# Fitting a minibinder to a leucine-rich repeat protein

The site on this target poses a problem of mixed chemistry. A β-strand and its neighbouring loops present nonpolar side chains among polar backbone groups, and a binder has to cover the former without stranding the latter away from water. The target is an At1g61320/AtMIF1 LRR domain-containing protein from Asteraceae, and the sequence shown may be just one domain of it.

Target sequence: MRVLVFDKHFSRKFAINGALVRNGFIRIINQVLCLHKGPILKFHLYIPNISLDIFQEIDQWMLVLSRNGVKELILNNLNRRYELPSHVFSCQELTNLELHKCFFKPPLEFDGFLNLEDLYLENVNFGAKLCGTQISLPQLKALSIQSCTNVYNFNIKATKLQSLFVIACPDAMLL

Starting binder: MKATIIEEKEGDKVVRRILLVTGEDGKPLQENEQPVKMSKKEAKERLEEFKKRLEENTPFKVEAEYKEVEKKN

Modelled complex:
């Protein structure tokens, strides 16, 4: 079992004169994921604001996570808005999900996260398309939504919810 | 929990509308700007639908309230 943390401190190790060296950053994360054995319990990734497109690499990392039973996923994105690949919605063992600056647009077949207990969304866009499908979050205990847009497209059923926090979301009446 | 729409007016003109949701301890759980061009009737209908959906999809019970306040100079 492994906890993998690539936080802001990690990204600073690849900076030269204040600029991040993309290839070193990507190579080390690829290497860690390639050498890893067994389940990945937690994956925390800080995505720095760099000019090079890194999201194809991140998509592949999400695929690895989806095949390794990830329970905690944190994507702290300071780059351009990241559209979550379908692989994230296949991570059915997730108990904790924290997303920053993403598009949250699940595929049509997605019914929910059966084990998710904690969901934190900041600066997330739920898309402009009509959202009709209710997402089942039967174990969800805490939901925090901050500075998100198109929140009315986020339709959930969370019968165990204990904590609900929704701040700075234009036109939101959550549901 | 208590869900209140606070409508701030200058004379007859709505200048700000906020959804404020507070817990049993009075601490804010939600604070979100709402459209000012929406009619009072429409805003009240949305607030009742918010209460209904929240009570149907979560264990929360919601007391809904609509307040009008005068914005001071």
């Amino acid at each position: 079992m492994r906890v993998l943390v690539f936080d802001k401190h990690f990204s600073r190790k690849f900076a030269i004169n204040g600029a991040l060296v993309r290839n070193g950053f990507i190579r080390i994360i690829n290497q860690v994921l390639c050498l890893h054995k067994g389940p990945i319990l937690k994956f925390h990734l800080y995505i720095p604001n760099i000019s090079l497109d890194i999201f194809q690499e991140i998509d592949q990392w999400m695929l690895v996570l989806s095949r390794n039973g990830v329970k905690e996923l944190i994507l702290n994105n300071l780059n351009r808005r990241y559209e979550l690949p379908s692989h994230v919605f296949s991570c059915q063992e997730l108990t904790n999900l924290e997303l920053h600056k993403c598009f949250f647009k699940p595929p049509l077949e997605f019914d929910g996260f059966l084990n998710l207990e904690d969901l934190y969304l900041e600066n997330v866009n739920f898309g402009a398309k009509l959202c009709g499908t209710q997402i089942s979050l039967p174990q969800l205990k805490a939901l925090s939504i901050q500075s998100c847009t198109n929140v009315y497209n986020f339709n959930i059923k969370a019968t165990k919810l204990q904590s609900l926090f929704v701040i700075a979301c234009p036109d939101a009446m959550l549901l | 929990m208590k869900a209140t729409i606070i409508e701030e007016k200058e004379g007859d003109k709505v200048v700000r509308r906020i959804l404020l949701v507070t817990g049993e301890d009075g601490k804010p759980l939600q604070e979100n700007e709402q459209p000012v061009k929406m009619s009072k009737k429409e805003a009240k209908e949305r607030l009742e639908e918010f209460k209904k959906r929240l009570e149907e999809n979560t264990p929360f019970k919601v007391e809904a309230e609509y307040k009008e306040v005068e914005k001071k100079n």

All structures and binding effects described here are computed, and none is a laboratory measurement. Each variant is made from the baseline, the best design so far, and compared with it. The binder has 73 residues, so any residue with a higher number belongs to the target.

## R46->G

Judge the R46->G variant: does binding to the target drop?

Prediction: Yes, it drops. R46, in the binder's helix, lies against target M173, which glycine hardly reaches. The backbone hydrogen bond from binder E31 to V166 also disappears, as does the bond from R53 to the backbone of L175. Removing the side chain probably uncovers the methionine and may loosen the helix.

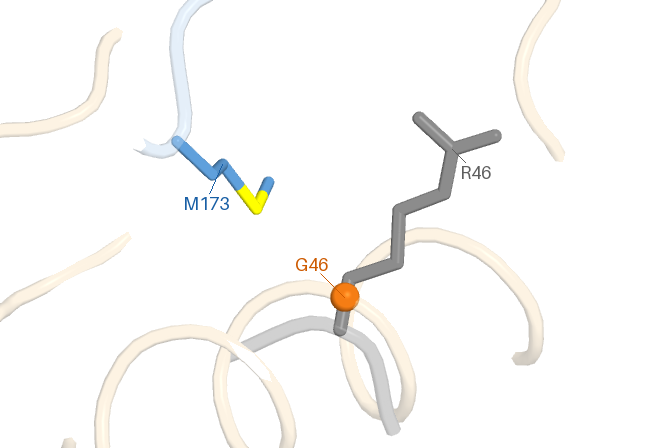
R46->G beside target M173, with the old side chain gray, the new one orange and the target's residues blue. Throughout, dashed lines are the polar contacts of just the one model drawn; a bond that most other predictions lack is treated as absent in the text.

## R53->E

Does R53->E make the binder stick better to the target?

Prediction: No, it makes binding far worse. In the baseline, this helix arginine rests against L175, the last residue of the target chain shown, and hydrogen-bonds to its backbone. The variant cannot be placed reliably on the target. A likely reason is that glutamate cannot donate a hydrogen bond and brings negative charge toward backbone oxygens.

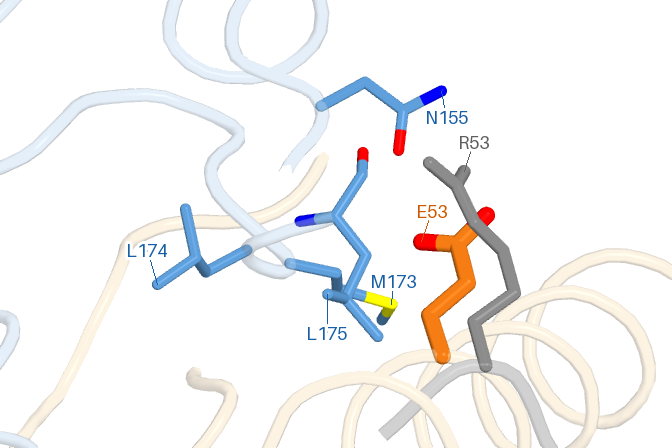
R53->E laid onto the earlier design's pose, near target N155, M173, L174 and L175.

## P28->M + F50->Y

Is P28->M + F50->Y a favourable change for binding?

Prediction: Yes, favourable. At position 28, in the binder's third strand, proline only grazes target F165, and methionine grazes F165 and I167. In the helix, tyrosine keeps phenylalanine's contacts with M173 and L174. Such small differences do not explain the gain, and neither replacement can be credited alone. Both enter the baseline.

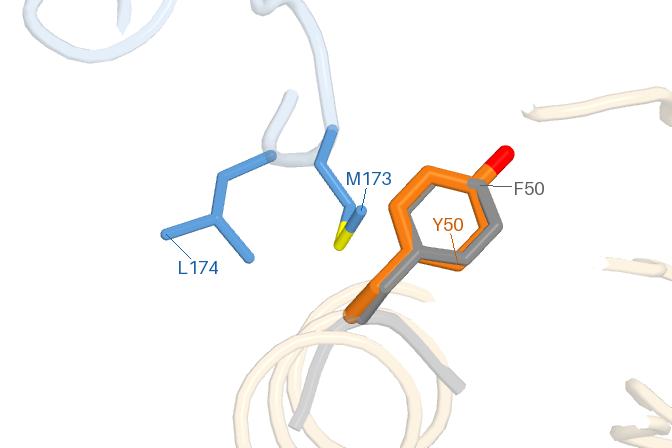
F50->Y beside target M173 and L174.

## P59->Y

Would the binder bind better or worse after P59->Y?

Prediction: Much worse. P59, in the loop after the helix, nestles against target T159, K160 and L161, whereas tyrosine keeps only T159. Farther away, binder I5 loses M173, and N32 trades its bonds to the V166 and A168 backbone for one to A172. Proline's compact ring probably fits the target loop while holding the binder's own loop in shape.

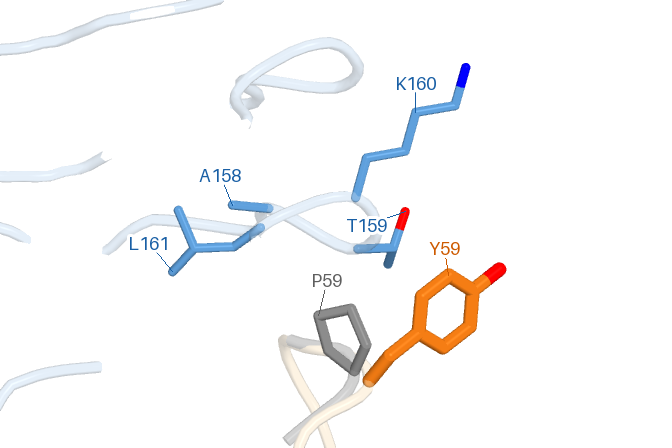
P59->Y beside target A158, T159, K160 and L161.

## F60->V

How does F60->V compare with the baseline?

Prediction: It probably underperforms by a wide margin. F60, in the same binder loop, spreads across target L161, Q162 and L164. With valine there, the model finds no convincing arrangement of the complex. Valine is nonpolar too, but presumably too short to cover the surface that the aromatic ring does.

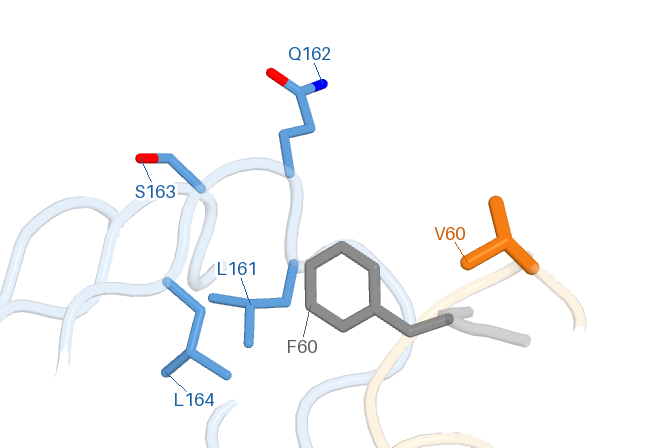
F60->V laid onto the earlier design's pose, near target L161, Q162, S163 and L164.

## L29->H

Does binding drop with L29->H?

Prediction: No, it climbs. L29, in the third strand, pairs backbone to backbone with target V166. Histidine keeps that bond, adds backbone pairing with L164 and leans against F165. Binder K27 gains backbone bonds to S163 and L164, and M28 meets S163, although I5 loses M173 and N32 loses its bonds to V166 and A168.

The gain plausibly comes from longer strand pairing, helped by a flat ring that suits the target's phenylalanine. H29 is carried forward.

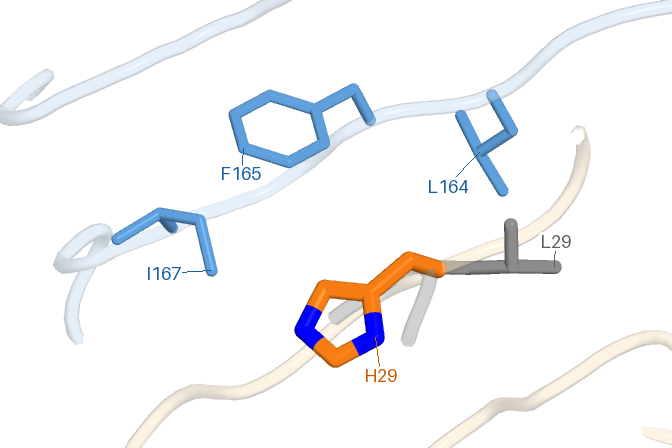
L29->H beside target L164, F165 and I167.

## L19->V

Does L19->V help the binder hold on to the target?

Prediction: No, it weakens binding. Both leucine and valine touch target M173 from the binder's second strand. Elsewhere, binder R46 gains a salt bridge with D171, and N32 bonds to V166 and A168 instead of A172. Meanwhile, M28 loses S163, and N57 loses its bond to the A158 backbone. These mixed changes give no clear cause, though the shorter valine may fill the space less well.

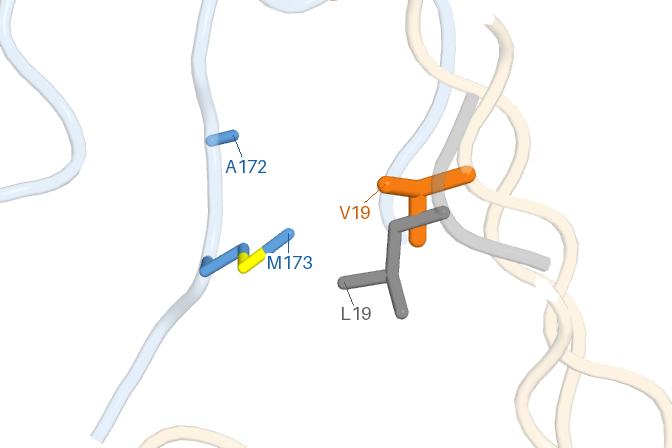
L19->V beside target A172 and M173.

## L20->R

Could you say whether L20->R is favourable for binding?

Prediction: Yes, it is favourable. Neither residue makes lasting contact with the target from this second-strand position. Binder N32 regains its bonds to the V166 and A168 backbone and settles against V166. In exchange, K27 loses its bond to S163, M28 leaves S163, and Q30 loses a bond to A172. The effect appears indirect, and the contacts leave its cause open. R20 joins the baseline.

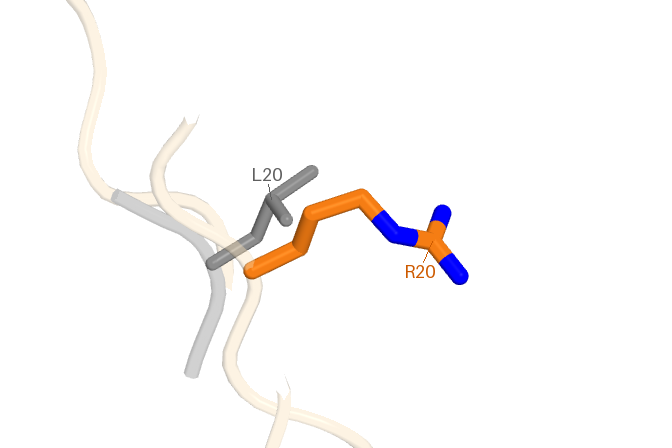
L20->R, with no target residue close enough to be drawn.

## K27->P + P59->G

Is binding better or worse after K27->P + P59->G?

Prediction: Worse, apparently. At loop position 27, proline keeps lysine's contact with target S163 and its backbone pairing with L164, and adds a backbone bond to S163. Glycine at 59 gives up the contacts with T159, K160 and L161. Binder M28 and Q30 gain contacts, but E31 loses its pairing with A168 and N32 lets go of V166.

The loss of P59 is a reasonable suspect, given the tyrosine variant, but the replacements are not tested separately.

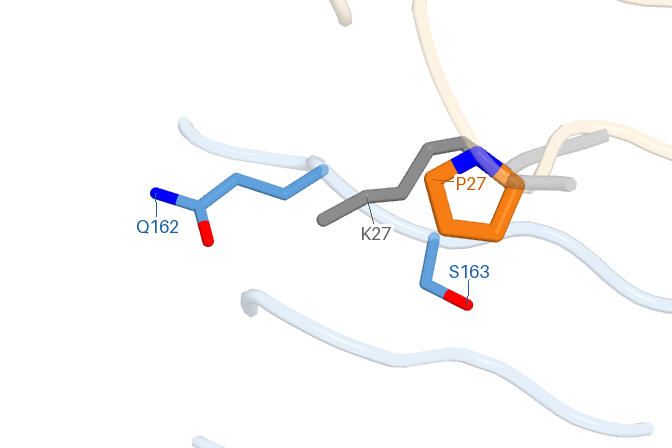
K27->P beside target Q162 and S163.

## Q30->M

How does the binder fare against the baseline with Q30->M?

Prediction: It probably outperforms the baseline. From the third strand, glutamine touches target V166, while methionine reaches L164, V166 and L174. In the helix, binder L47 now meets M173 and L174, and R53 shifts its contact from L174 to N155. A flexible, nonpolar side chain likely suits this hydrophobic cluster better than an amide does. M30 is kept.

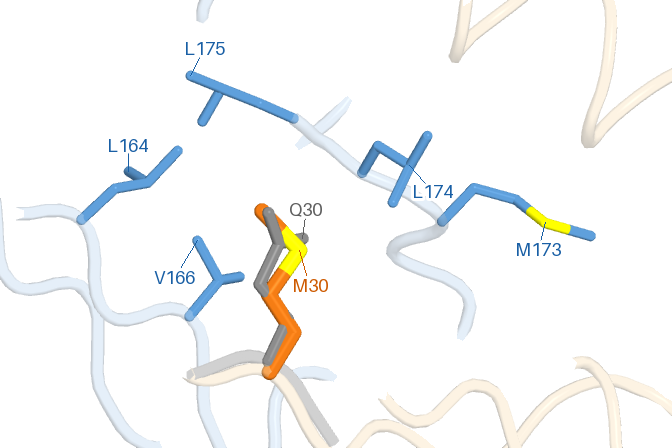
Q30->M among target L164, V166, M173, L174 and L175.

## P59->D

Judge P59->D: does binding fall?

Prediction: Yes, it falls sharply. Proline lies against target T159, K160 and L161, but aspartate only brushes T159, and neighbouring binder T58 loses L161 as well. No salt bridge with K160 appears to compensate. As with tyrosine and glycine, proline's close fit is lost, which suggests that shape and rigidity matter here.

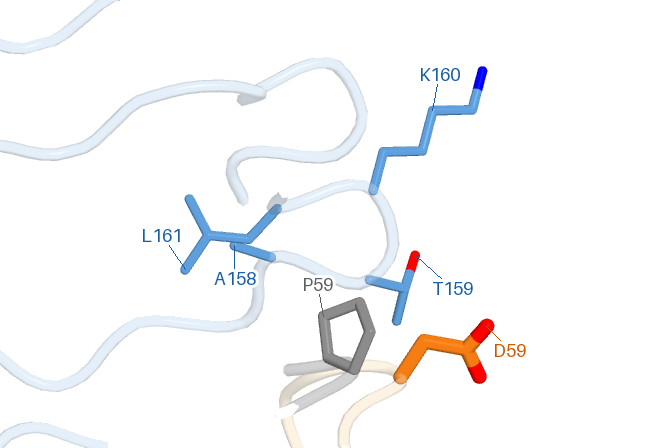
P59->D beside target A158, T159, K160 and L161.

## E31->D

Does E31->D make the binder stick more tightly?

Prediction: No, binding stays roughly where it was. Both residues pair with the backbone of target V166 and A168 from the third strand. Those bonds use main-chain atoms, which probably explains why shortening the acidic side chain matters little. The baseline keeps E31.

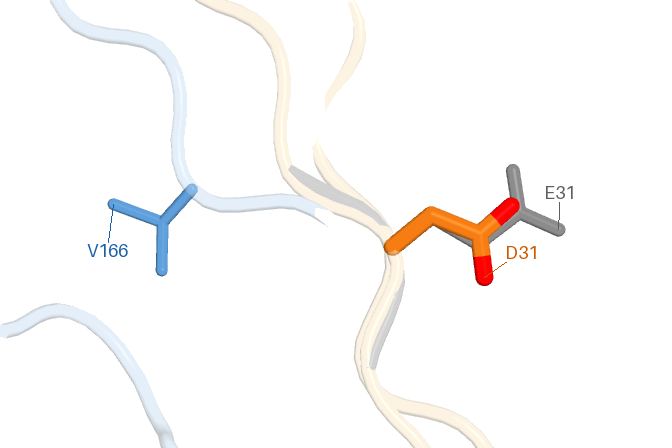
E31->D beside target V166.

## F60->S

Is F60->S a favourable replacement?

Prediction: No, it is strongly unfavourable. In this baseline, F60 covers the target from L161 through Q162 and S163 to L164. The serine variant has no dependable modelled position on the target. Small and polar, serine presumably leaves the leucines uncovered, consistent with the valine result.

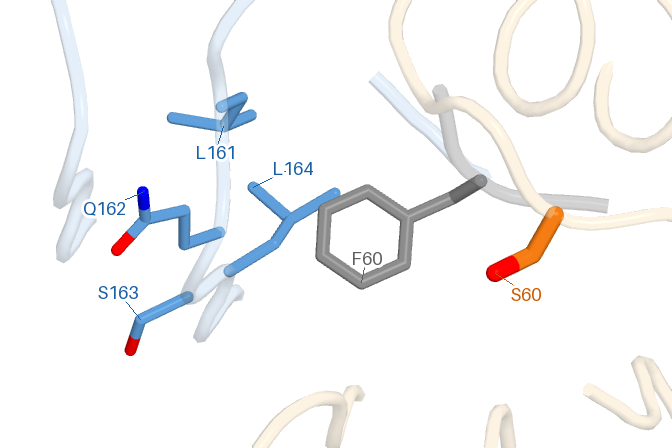
F60->S laid onto the earlier design's pose, near target L161, Q162, S163 and L164.

## M30->Y + N57->R

Would M30->Y + N57->R leave binding better or worse?

Prediction: Far worse. M30 sits among target L164, V166 and L174. N57, at the end of the helix, hydrogen-bonds to Q134, touches K157 and makes a backbone bond with A158. The variant yields no trustworthy complex, so its new contacts are unknown. Tyrosine might crowd the hydrophobic cluster, or arginine might be too long and too positive beside K157, and this variant cannot tell the two apart.

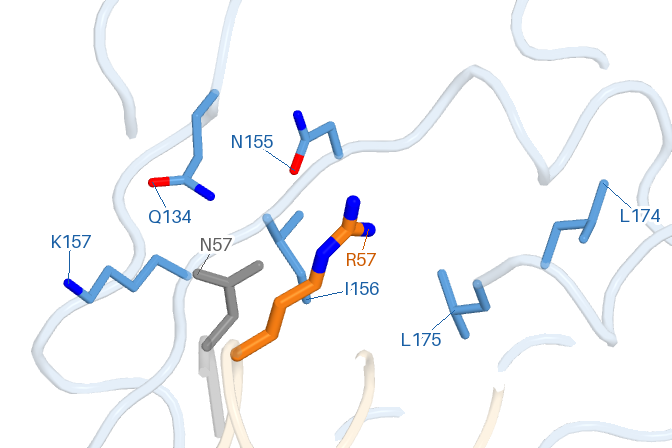
N57->R near target Q134, N155, I156, K157, L174 and L175.

## F60->Q

How does F60->Q measure up to the baseline?

Prediction: It probably falls far short. Phenylalanine lies along target L161 to L164, whereas the glutamine variant finds no reliable way to sit on the target. Glutamine is longer than valine or serine, so reach alone seems insufficient. All these replacements lack the broad, nonpolar face of the ring.

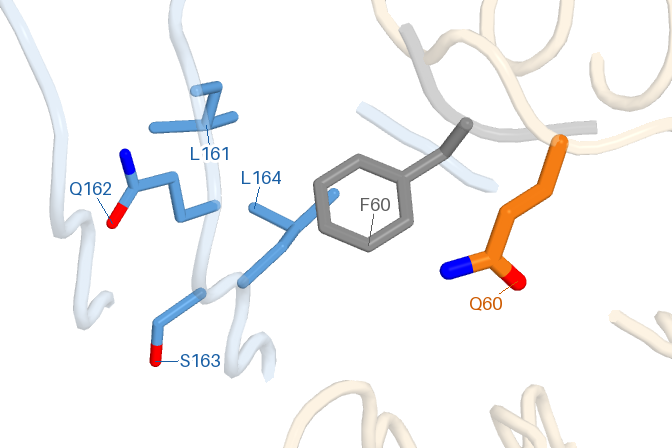
F60->Q laid onto the earlier design's pose, near target L161, Q162, S163 and L164.

## Q34->L + N57->E

Does binding drop with Q34->L + N57->E?

Prediction: Yes, steeply. Q34, in the loop after the third strand, touches target D171 and M173 and hydrogen-bonds to the A172 backbone, while N57 engages Q134, K157 and A158. The variant's placement is too uncertain to read contacts from. Leucine's side chain cannot hydrogen-bond, and glutamate lacks asparagine's donor group, so either could be responsible. Both variants that replace N57 fare badly, but each also carries another replacement.

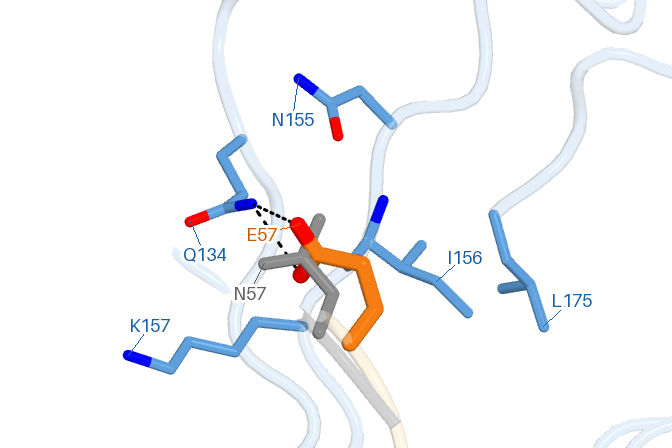
N57->E near target Q134, N155, I156, K157 and L175.

## E33->R

Does E33->R improve the binder's grip on the target?

Prediction: No, binding stays about the same. At this third-strand position, glutamate and arginine make the same backbone bond with target D171. Arginine gains no salt bridge with that aspartate, so the side chain probably faces solvent, where reversing its charge has little effect. The baseline keeps E33.

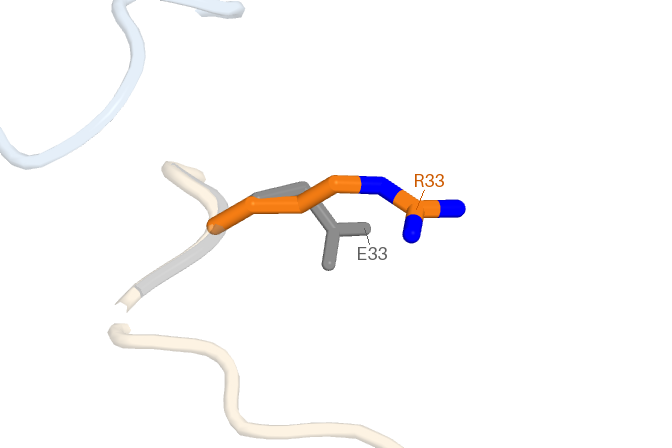
E33->R, with no target residue close enough to be drawn.

## The best design overall

The best design carries L20->R + P28->M + L29->H + Q30->M + F50->Y. It is predicted to bind far better than the starting binder, and its interface is modelled with confidence.

Final binder: MKATIIEEKEGDKVVRRILRVTGEDGKMHMENEQPVKMSKKEAKERLEEYKKRLEENTPFKVEAEYKEVEKKN

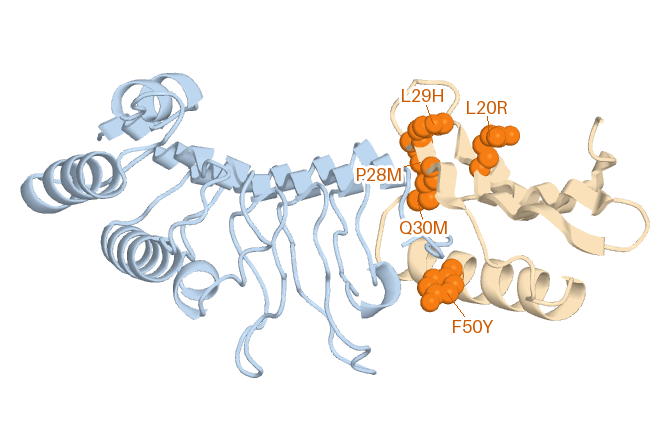
The whole final complex, with the target pale blue, the binder pale orange and the side chains that differ from the start as orange spheres.

## What this target wants from a binder

The predictions favour a binder strand that pairs with the target backbone, using positions 27, 29, 31 and 33 against L164, V166, A168 and D171. Histidine suits position 29, beside F165 and I167, while 31 and 33 tolerate the replacements tried. The amides of binder N32 and Q34 add bonds to the target backbone, though neither is tested alone.

Around target L164, V166, M173 and L174, the predictions favour nonpolar cover: methionine at binder position 30 and leucine at 19, with L47 and the ring of Y50 alongside. Arginine is preferred at 46 and 53, where it reaches backbone groups near the end of the target chain, and at 20, apparently indirectly. Along target T159 to L164, the binder does best with a rigid proline at 59 and a broad aromatic ring at 60. Keeping N57 beside Q134 is the cautious choice.

The changes to avoid, by these predictions, are trimming L19 or R46, making position 53 acidic, replacing P59, and exchanging F60 for a smaller or polar residue.